# Design review: a nanobody against a Pedobacter hemerythrin-like protein

The binder covers a mostly helical surface of a hemerythrin-like domain-containing protein from Pedobacter, along with a loop near its N-terminus. The helices mix hydrophobic side chains with polar and charged ones.

Target sequence: MVWFDRATWHWIQQEIFMKNQPIKRSEDMKLLSRDHHFGLLFSWKIKQGMAKKVATIRMKSYLNFFWHQHLKDHFLDEEVLLFNRFDPEQLCVQAKKDHQQIINFIDAVNSADHGDYMVYERLITFLNDHIRFEERIVFPYLENVLSESTLNGIGYFLEKQHHEFIDNYPDEFWK

Starting nanobody: QVQLQESGGGLVQAGGSLRLSCAASGNILGSYMMGWYRQAPGKEREFVAAIWNLDNTAYADSVKGRFTISRDNAKNTVYLQMNSLKPEDTAVYYCASSSDDYWGQGTQVTVSS

Computed backbone of the complex, before any changes:
């Protein structure tokens, strides 16, 4: 497990939850919610880079690190274990469309001219909205309509295949 | 920022109907999603219904067929029509959106047997 200081963990937890009473997450879904904390941390780091006017190549390199080391596998876990299995549900269809749109935003960042900060702002805005959609609507819906045995099965396969993200990226441009 | 206010709760006999309203102070048109949740005493807050995009909806199994979520974009308001109410539906009802960071006070629904 990658070490985080207590202040970093506290900040991550504050960004996802309704502040006066968080939505309860089933134990079988907690790994996916933990992945979302890293998504919000990524967005915050990009926002710091934009505010500091760092060279866009530094943010682009971090985006590609984050995509290949975390976000791609997170989307795959969600689609394979949840969204594809319950595909007639319109919430899961929308969540998959959001995943493709995020991929399109990543492609736009990779194709953008140097100094174009707007493509990063569009990406992180959409990513944050998508994470909140999953945390506040999609996951609570699935936790309500899926049987305990189905959720336990999903949790079992997540424990077997899920890889913890190690955000040890050396160029700390957000500092 | 969207600010939300629940209203329309009350006391009703089993089998009766109520319509809850969630009024927004900001623009909620387009792709934003809205949800209804409820919390009975001593229980966790649970999902009830959601609406997103124009007319996509989802419901908890316990309310499917009895409750209908809808919105009136002209009034910037989301509704929860609750029919065939049961004592088990007694709870404080809350609305929320993807951009709302705080639960409000909610609106009490009490279904007498």
């Amino acid at each position: 497990m990658v070490w985080f200081d207590r202040a970093t963990w506290h900040w991550i937890q504050q960004e996802i939850f309704m502040k006066n009473q968080p939505i309860k997450r089933s134990e079988d879904m907690k790994l996916l919610s933990r992945d979302h904390h890293f998504g919000l941390l990524f967005s915050w780091k990009i926002k710091q880079g934009m505010a500091k006017k760092v060279a866009t190549i530094r943010m682009k390199s971090y985006l590609n690190f984050f995509w290949h080391q975390h976000l791609k596998d997170h989307f795959l876990d969600e689609e394979v274990l949840l969204f594809n299995r319950f595909d007639p549900e319109q919430l899961c269809v929308q969540a998959k469309k959001d995943h493709q749109q995020i991929i399109n935003f990543i492609d736009a960042v990779n194709s953008a001219d140097h100094g174009d900060y707007m493509v990063y702002e569009r990406l992180i805005t959409f990513l944050n909205d998508h994470i909140r959609f999953e945390e506040r609507i999609v996951f609570p819906y699935l936790e309500n309509v899926l049987s305990e045995s189905t959720l336990n099965g999903i949790g079992y396969f997540l424990e077997k295949q899920h890889h913890e993200f190690i955000d040890n990226y050396p160029d700390e441009f957000w500092k | 920022q969207v600010q939300l206010q629940e209203s329309g709760g009350g006391l009703v006999q089993a089998g009766g109907s109520l319509r809850l309203s969630c009024a927004a102070s900001g623009n909620i048109l387009g792709s934003y999603m809205m949800g209804w949740y409820r919390q009975a005493p001593g229980k966790e807050r649970e999902f009830v219904a959601a609406i997103w995009n124009l007319d996509n909806t989802a419901y908890a199994d316990s309310v499917k067929g009895r409750f209908t979520i809808s919105r009136d974009n002209a009034k910037n308001t989301v509704y929860l029509q609750m029919n065939s109410l049961k004592p088990e539906d007694t709870a404080v009802y809350y609305c929320a959106s993807s951009s709302d960071d705080y639960w409000g006070q909610g609106t009490q629904v009490t279904v007498s047997s």

All structures and outcomes here are computed predictions, plausible but never measured. Numbering is sequential along each chain, not by an antibody scheme. At the start, CDR1 and CDR2 face the helices, CDR3 spans target R136 and the loop around K19, and the framework touches both regions. Each design mutates the baseline, the best design so far.

## 1. M33W

The M33W variant's predicted grip on the target is tighter than before. In CDR1, the methionine rests against target F133 and I137. Tryptophan keeps both and reaches R132 and R136, so its broad ring probably helps by covering more of the helix. Nearby, binder Y32 gains a hydrogen bond to target Q94. M33W joins the baseline.

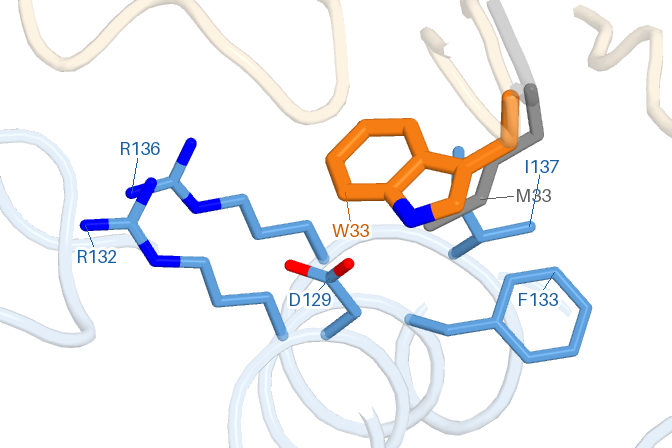
M33W beside target R132, F133, R136 and I137, with the old side chain gray, the new one orange and target residues blue. In every panel, a dashed line is a polar contact in that particular model; the text counts only contacts that most of the models share.

## 2. D101Q

D101Q is probably indistinguishable from the baseline in modelled binding. In CDR3, glutamine keeps the backbone hydrogen bond with target K19 but gives up the aspartate's salt bridges to K19, R132 and R136. Those charge pairs seem to add little net benefit, perhaps because water competes for them. The baseline keeps D101.

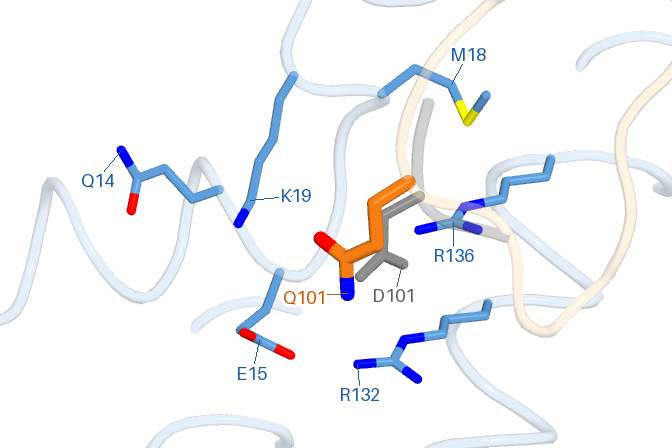
D101Q with target E15, K19, R132 and R136.

## 3. Y32N

The prediction for Y32N suggests better binding to the target. The CDR1 tyrosine hydrogen-bonds to target Q94 and D98 and leans on F133, whereas asparagine only grazes D129. Contacts are lost, so they do not explain the gain. Y32N is carried forward.

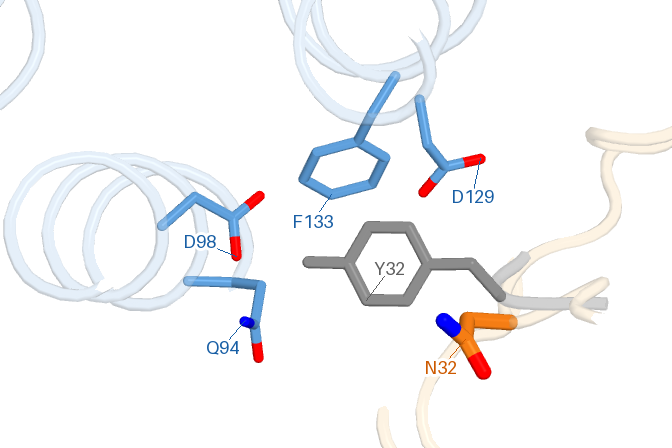
Y32N with target Q94, D98, D129 and F133.

## 4. N56I

With N56I added to this baseline, the binder's hold is expected to loosen sharply. The CDR2 asparagine has no consistent target partner, and the isoleucine variant cannot be placed reliably on the target, leaving the cause unclear. The baseline is unchanged.

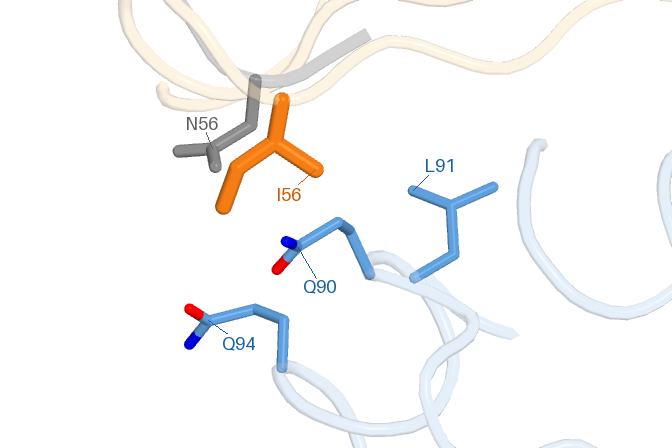
N56I with target Q90, L91 and Q94.

## 5. S98Y

With S98Y, predicted binding goes down steeply. The CDR3 serine has a backbone hydrogen bond with target R132. Tyrosine loses it and lies against D129 instead, suggesting that the large ring does not fit where the serine sits. The baseline keeps S98.

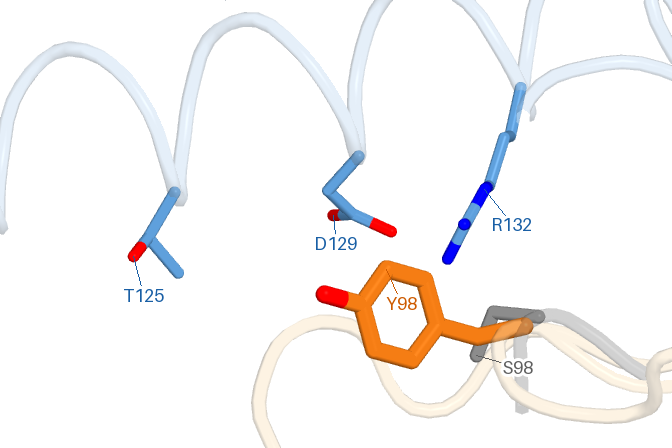
S98Y with target T125, D129 and R132.

## 6. W52L

Built from the baseline, the W52L variant is predicted to be much the weaker binder. In CDR2, tryptophan covers target Q90, L91 and Q94. Leucine trades Q90 for F133, and neighbouring binder N53 loses its hydrogen bond to Q94. A poorer fit around Q94 may contribute, though that bond alone need not explain so large a drop. The baseline keeps W52.

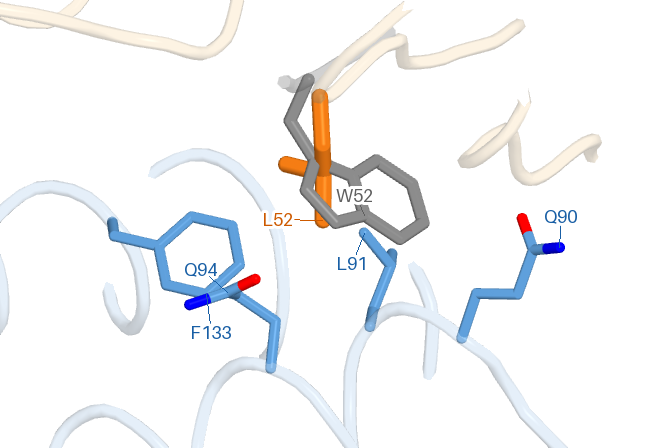
W52L with target Q90, L91, Q94 and F133.

## 7. Y59F and D100S

With Y59F and D100S, the modelled grip is tighter than before. Either ring at CDR2 position 59 only brushes target Y141 and V145, and CDR3 position 100 keeps its backbone hydrogen bond with target R136. Binder Y37 exchanges contact with target I23 for P140. These small shifts neither explain the gain nor assign it to one mutation. Both enter the baseline.

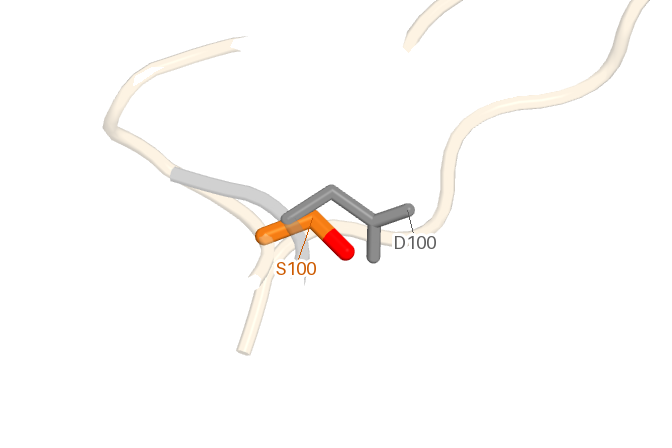
D100S, with no target residue close enough to be drawn.

## 8. A58I, S98W, S100W and D101W

Together, A58I, S98W, S100W and D101W are predicted to bind far more loosely than the baseline. Beforehand, binder A58 sits against target L91 and Y141, while S98, S100 and D101 make polar contacts with target D129, R136 and K19. The variant has no dependable bound arrangement. Crowding CDR3 with tryptophans is a plausible cause, but no mutation is isolated. None is kept.

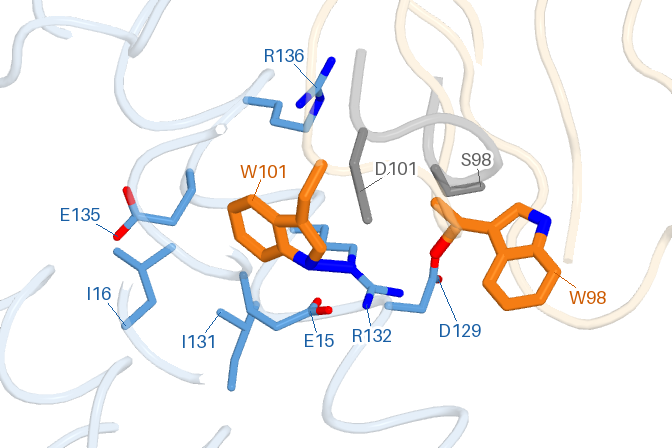
D101W and S98W with target E15, D129, R132 and R136.

## 9. W33A, F59V, S98D and D101Q

Modelling W33A, F59V, S98D and D101Q together suggests much poorer binding. The set removes the tryptophan covering target F133 and I137, shrinks peripheral binder F59, neutralizes binder D101 and puts an acid where serine hydrogen-bonds to target D129. Lost packing and charge repulsion could both matter, but the complex is too uncertain to tell. The baseline stands.

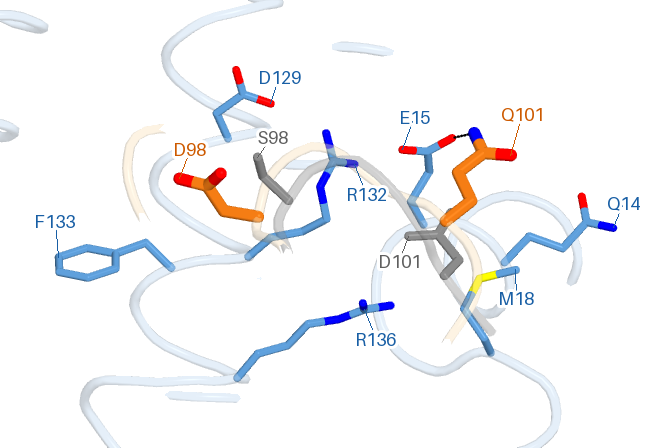
D101Q and S98D with target E15, D129, R132, F133 and R136.

## 10. W33G

Once W33G is present, the binder's hold is predicted to loosen. In this baseline, tryptophan hydrogen-bonds to target D129 and spreads over R132, F133, R136 and I137. Glycine scarcely reaches I137. Binder S98 also loses its bond to target D129, and binder D101 its salt bridge to R136. Removing the side chain probably leaves this patch underfilled, so W33 stays.

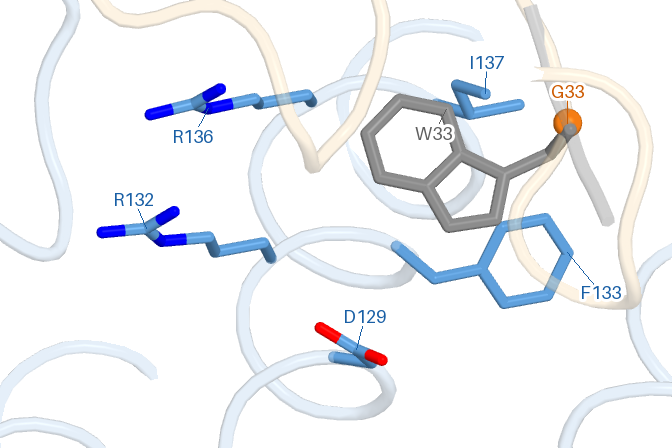
W33G with target D129, R132, F133, R136 and I137.

## 11. W33A and W52Y

For W33A with W52Y, computed binding goes down. Alanine retains only target F133, and CDR3 loses the same polar contacts as with glycine. Tyrosine keeps the packing of binder W52, adds target F133 and hydrogen-bonds to the backbone of Q90 and L91. These gains may fail to offset the smaller residue at 33, although the effects are not separated. Neither mutation is adopted.

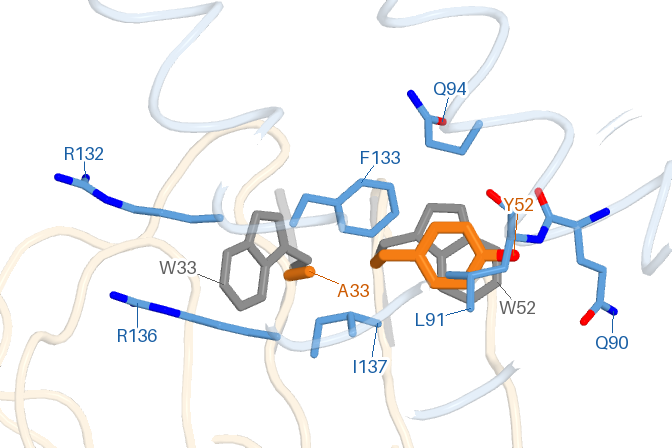
W52Y and W33A with target Q90, L91, Q94, F133 and I137.

## 12. W33A, W52T, N56I and S98T

The variant adding W33A, W52T, N56I and S98T to the baseline is predicted to be the stronger binder. Binder A33 touches target F133 and I137, while T98 trades serine's hydrogen bond to D129 for packing against R132 and F133, which W33 covers in the baseline. Binder T52 hydrogen-bonds to target Q94 and touches F133. Binder I56 replaces a hydrogen bond to target Q90 with packing across Q90, L91 and Q94, the former partners of W52. Binder L54 also gains contact with Q94.

Smaller side chains appear to share out the surface that the tryptophans vacate. That could explain why N56I fares badly beside W52 yet is accommodated here, but no single mutation can take the credit. All four are carried forward.

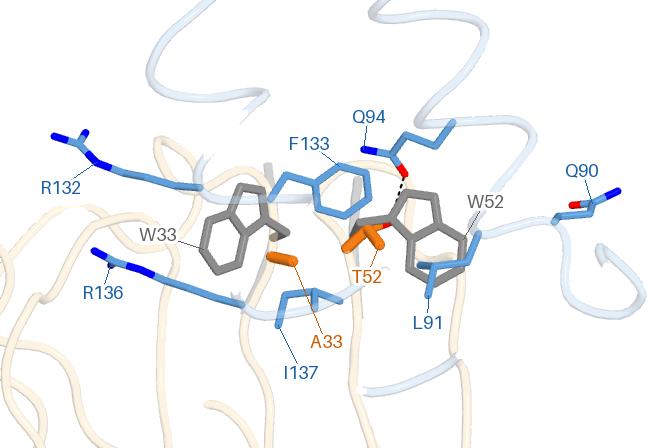
W33A and W52T with target Q90, L91, Q94, R132, F133 and I137.

## 13. L54S

The L54S variant's computed grip is about as tight as before. The CDR2 leucine lies against target Q94, which serine hardly reaches, and binder T52 and N53 lose their hydrogen bonds to it. Those contacts seem dispensable in this setting. The baseline keeps L54.

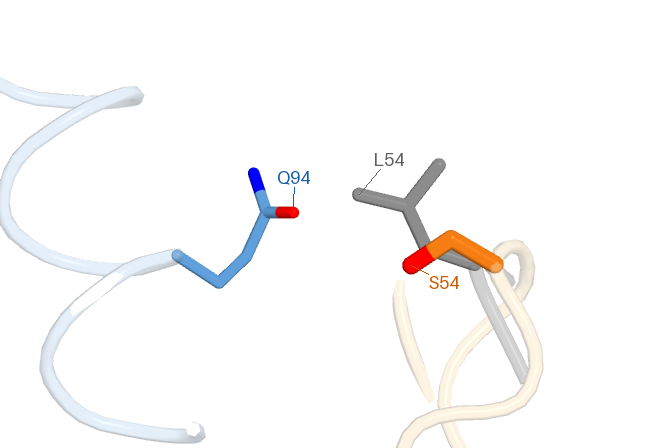
L54S with target Q94.

## 14. I28L and F59Y

I28L with F59Y is probably indistinguishable from the baseline in predicted affinity. Neither side chain at CDR1 position 28 makes lasting target contact, and position 59 still only skims target Y141 and V145. Both are conservative changes outside the core of the interface, and neither is kept.

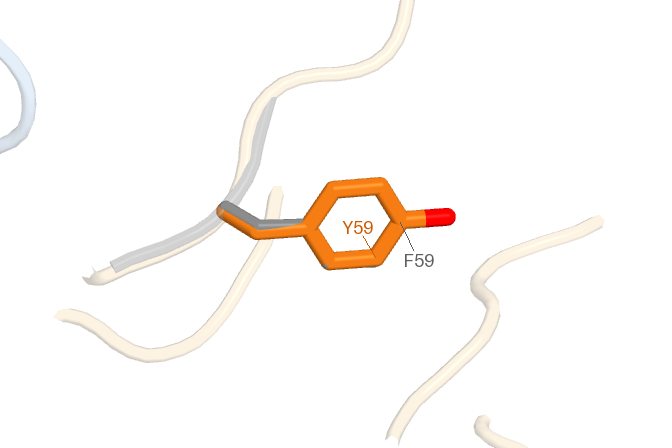
F59Y, with no target residue near enough to show.

## 15. F59Y

Modelling F59Y alone suggests essentially unchanged binding. With or without the hydroxyl, the ring has only glancing contact with target Y141 and V145. This hints that D100S matters more in design 7, though the surrounding sequence now differs. The baseline keeps F59.

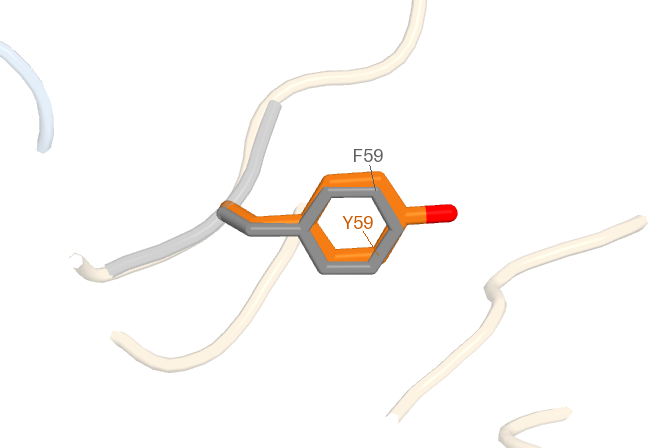
F59Y, with no target residue within drawing range.

## 16. M34V

With M34V present, the binder's hold is expected to stay about the same. Methionine and valine at this CDR1 position both make only marginal contact with target I137, so the interface probably changes little. The baseline keeps M34.

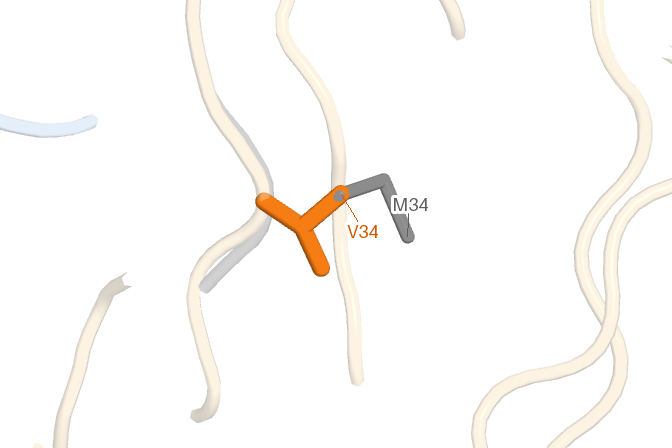
M34V, with no target residue close enough to appear.

## The resulting nanobody

Design 12 is the best overall, with a confidently modelled interface and far better predicted binding than the start. Relative to the starting sequence, it carries Y32N, M33A, W52T, N56I, Y59F, S98T and D100S.

Final sequence: QVQLQESGGGLVQAGGSLRLSCAASGNILGSNAMGWYRQAPGKEREFVAAITNLDITAFADSVKGRFTISRDNAKNTVYLQMNSLKPEDTAVYYCASTSSDYWGQGTQVTVSS

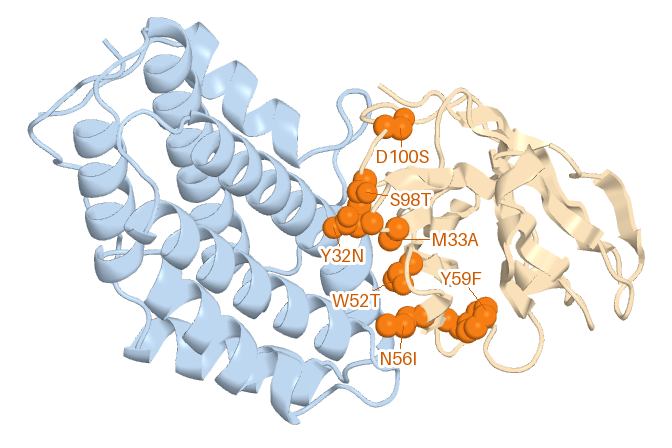
The whole final complex, with the target pale blue, the binder pale orange and side chains that differ from the start as orange spheres.

## What this target wants from a binder

The predictions favor covering two neighbouring target patches: F133 and I137 with adjacent R132, and Q90, L91 and Q94. Tryptophans at binder positions 33 and 52 can serve, but the preferred arrangement combines small A33, compact branched T52 and T98, and hydrophobic I56. These are best treated as a set. At binder position 32, asparagine is favored over tyrosine.

The favored designs also keep backbone hydrogen bonds from binder positions 97 and 100 to target R136, and from 101 to target K19. Neither 100 nor 101 appears to need a negative charge. Framework aromatics complete the interface, with binder Y37 and F47 around target P140 and binder W103 on the loop from M18 to I23, though no design tests them. Binder positions 28, 34 and 59 tolerate conservative changes, and 54 accepts serine.

The predictions disfavor a bulky aromatic at binder position 98, and possibly several across CDR3. They also argue against placing I56 beside W52, and against shrinking 33 or 52 unless neighbouring side chains cover the surface left open.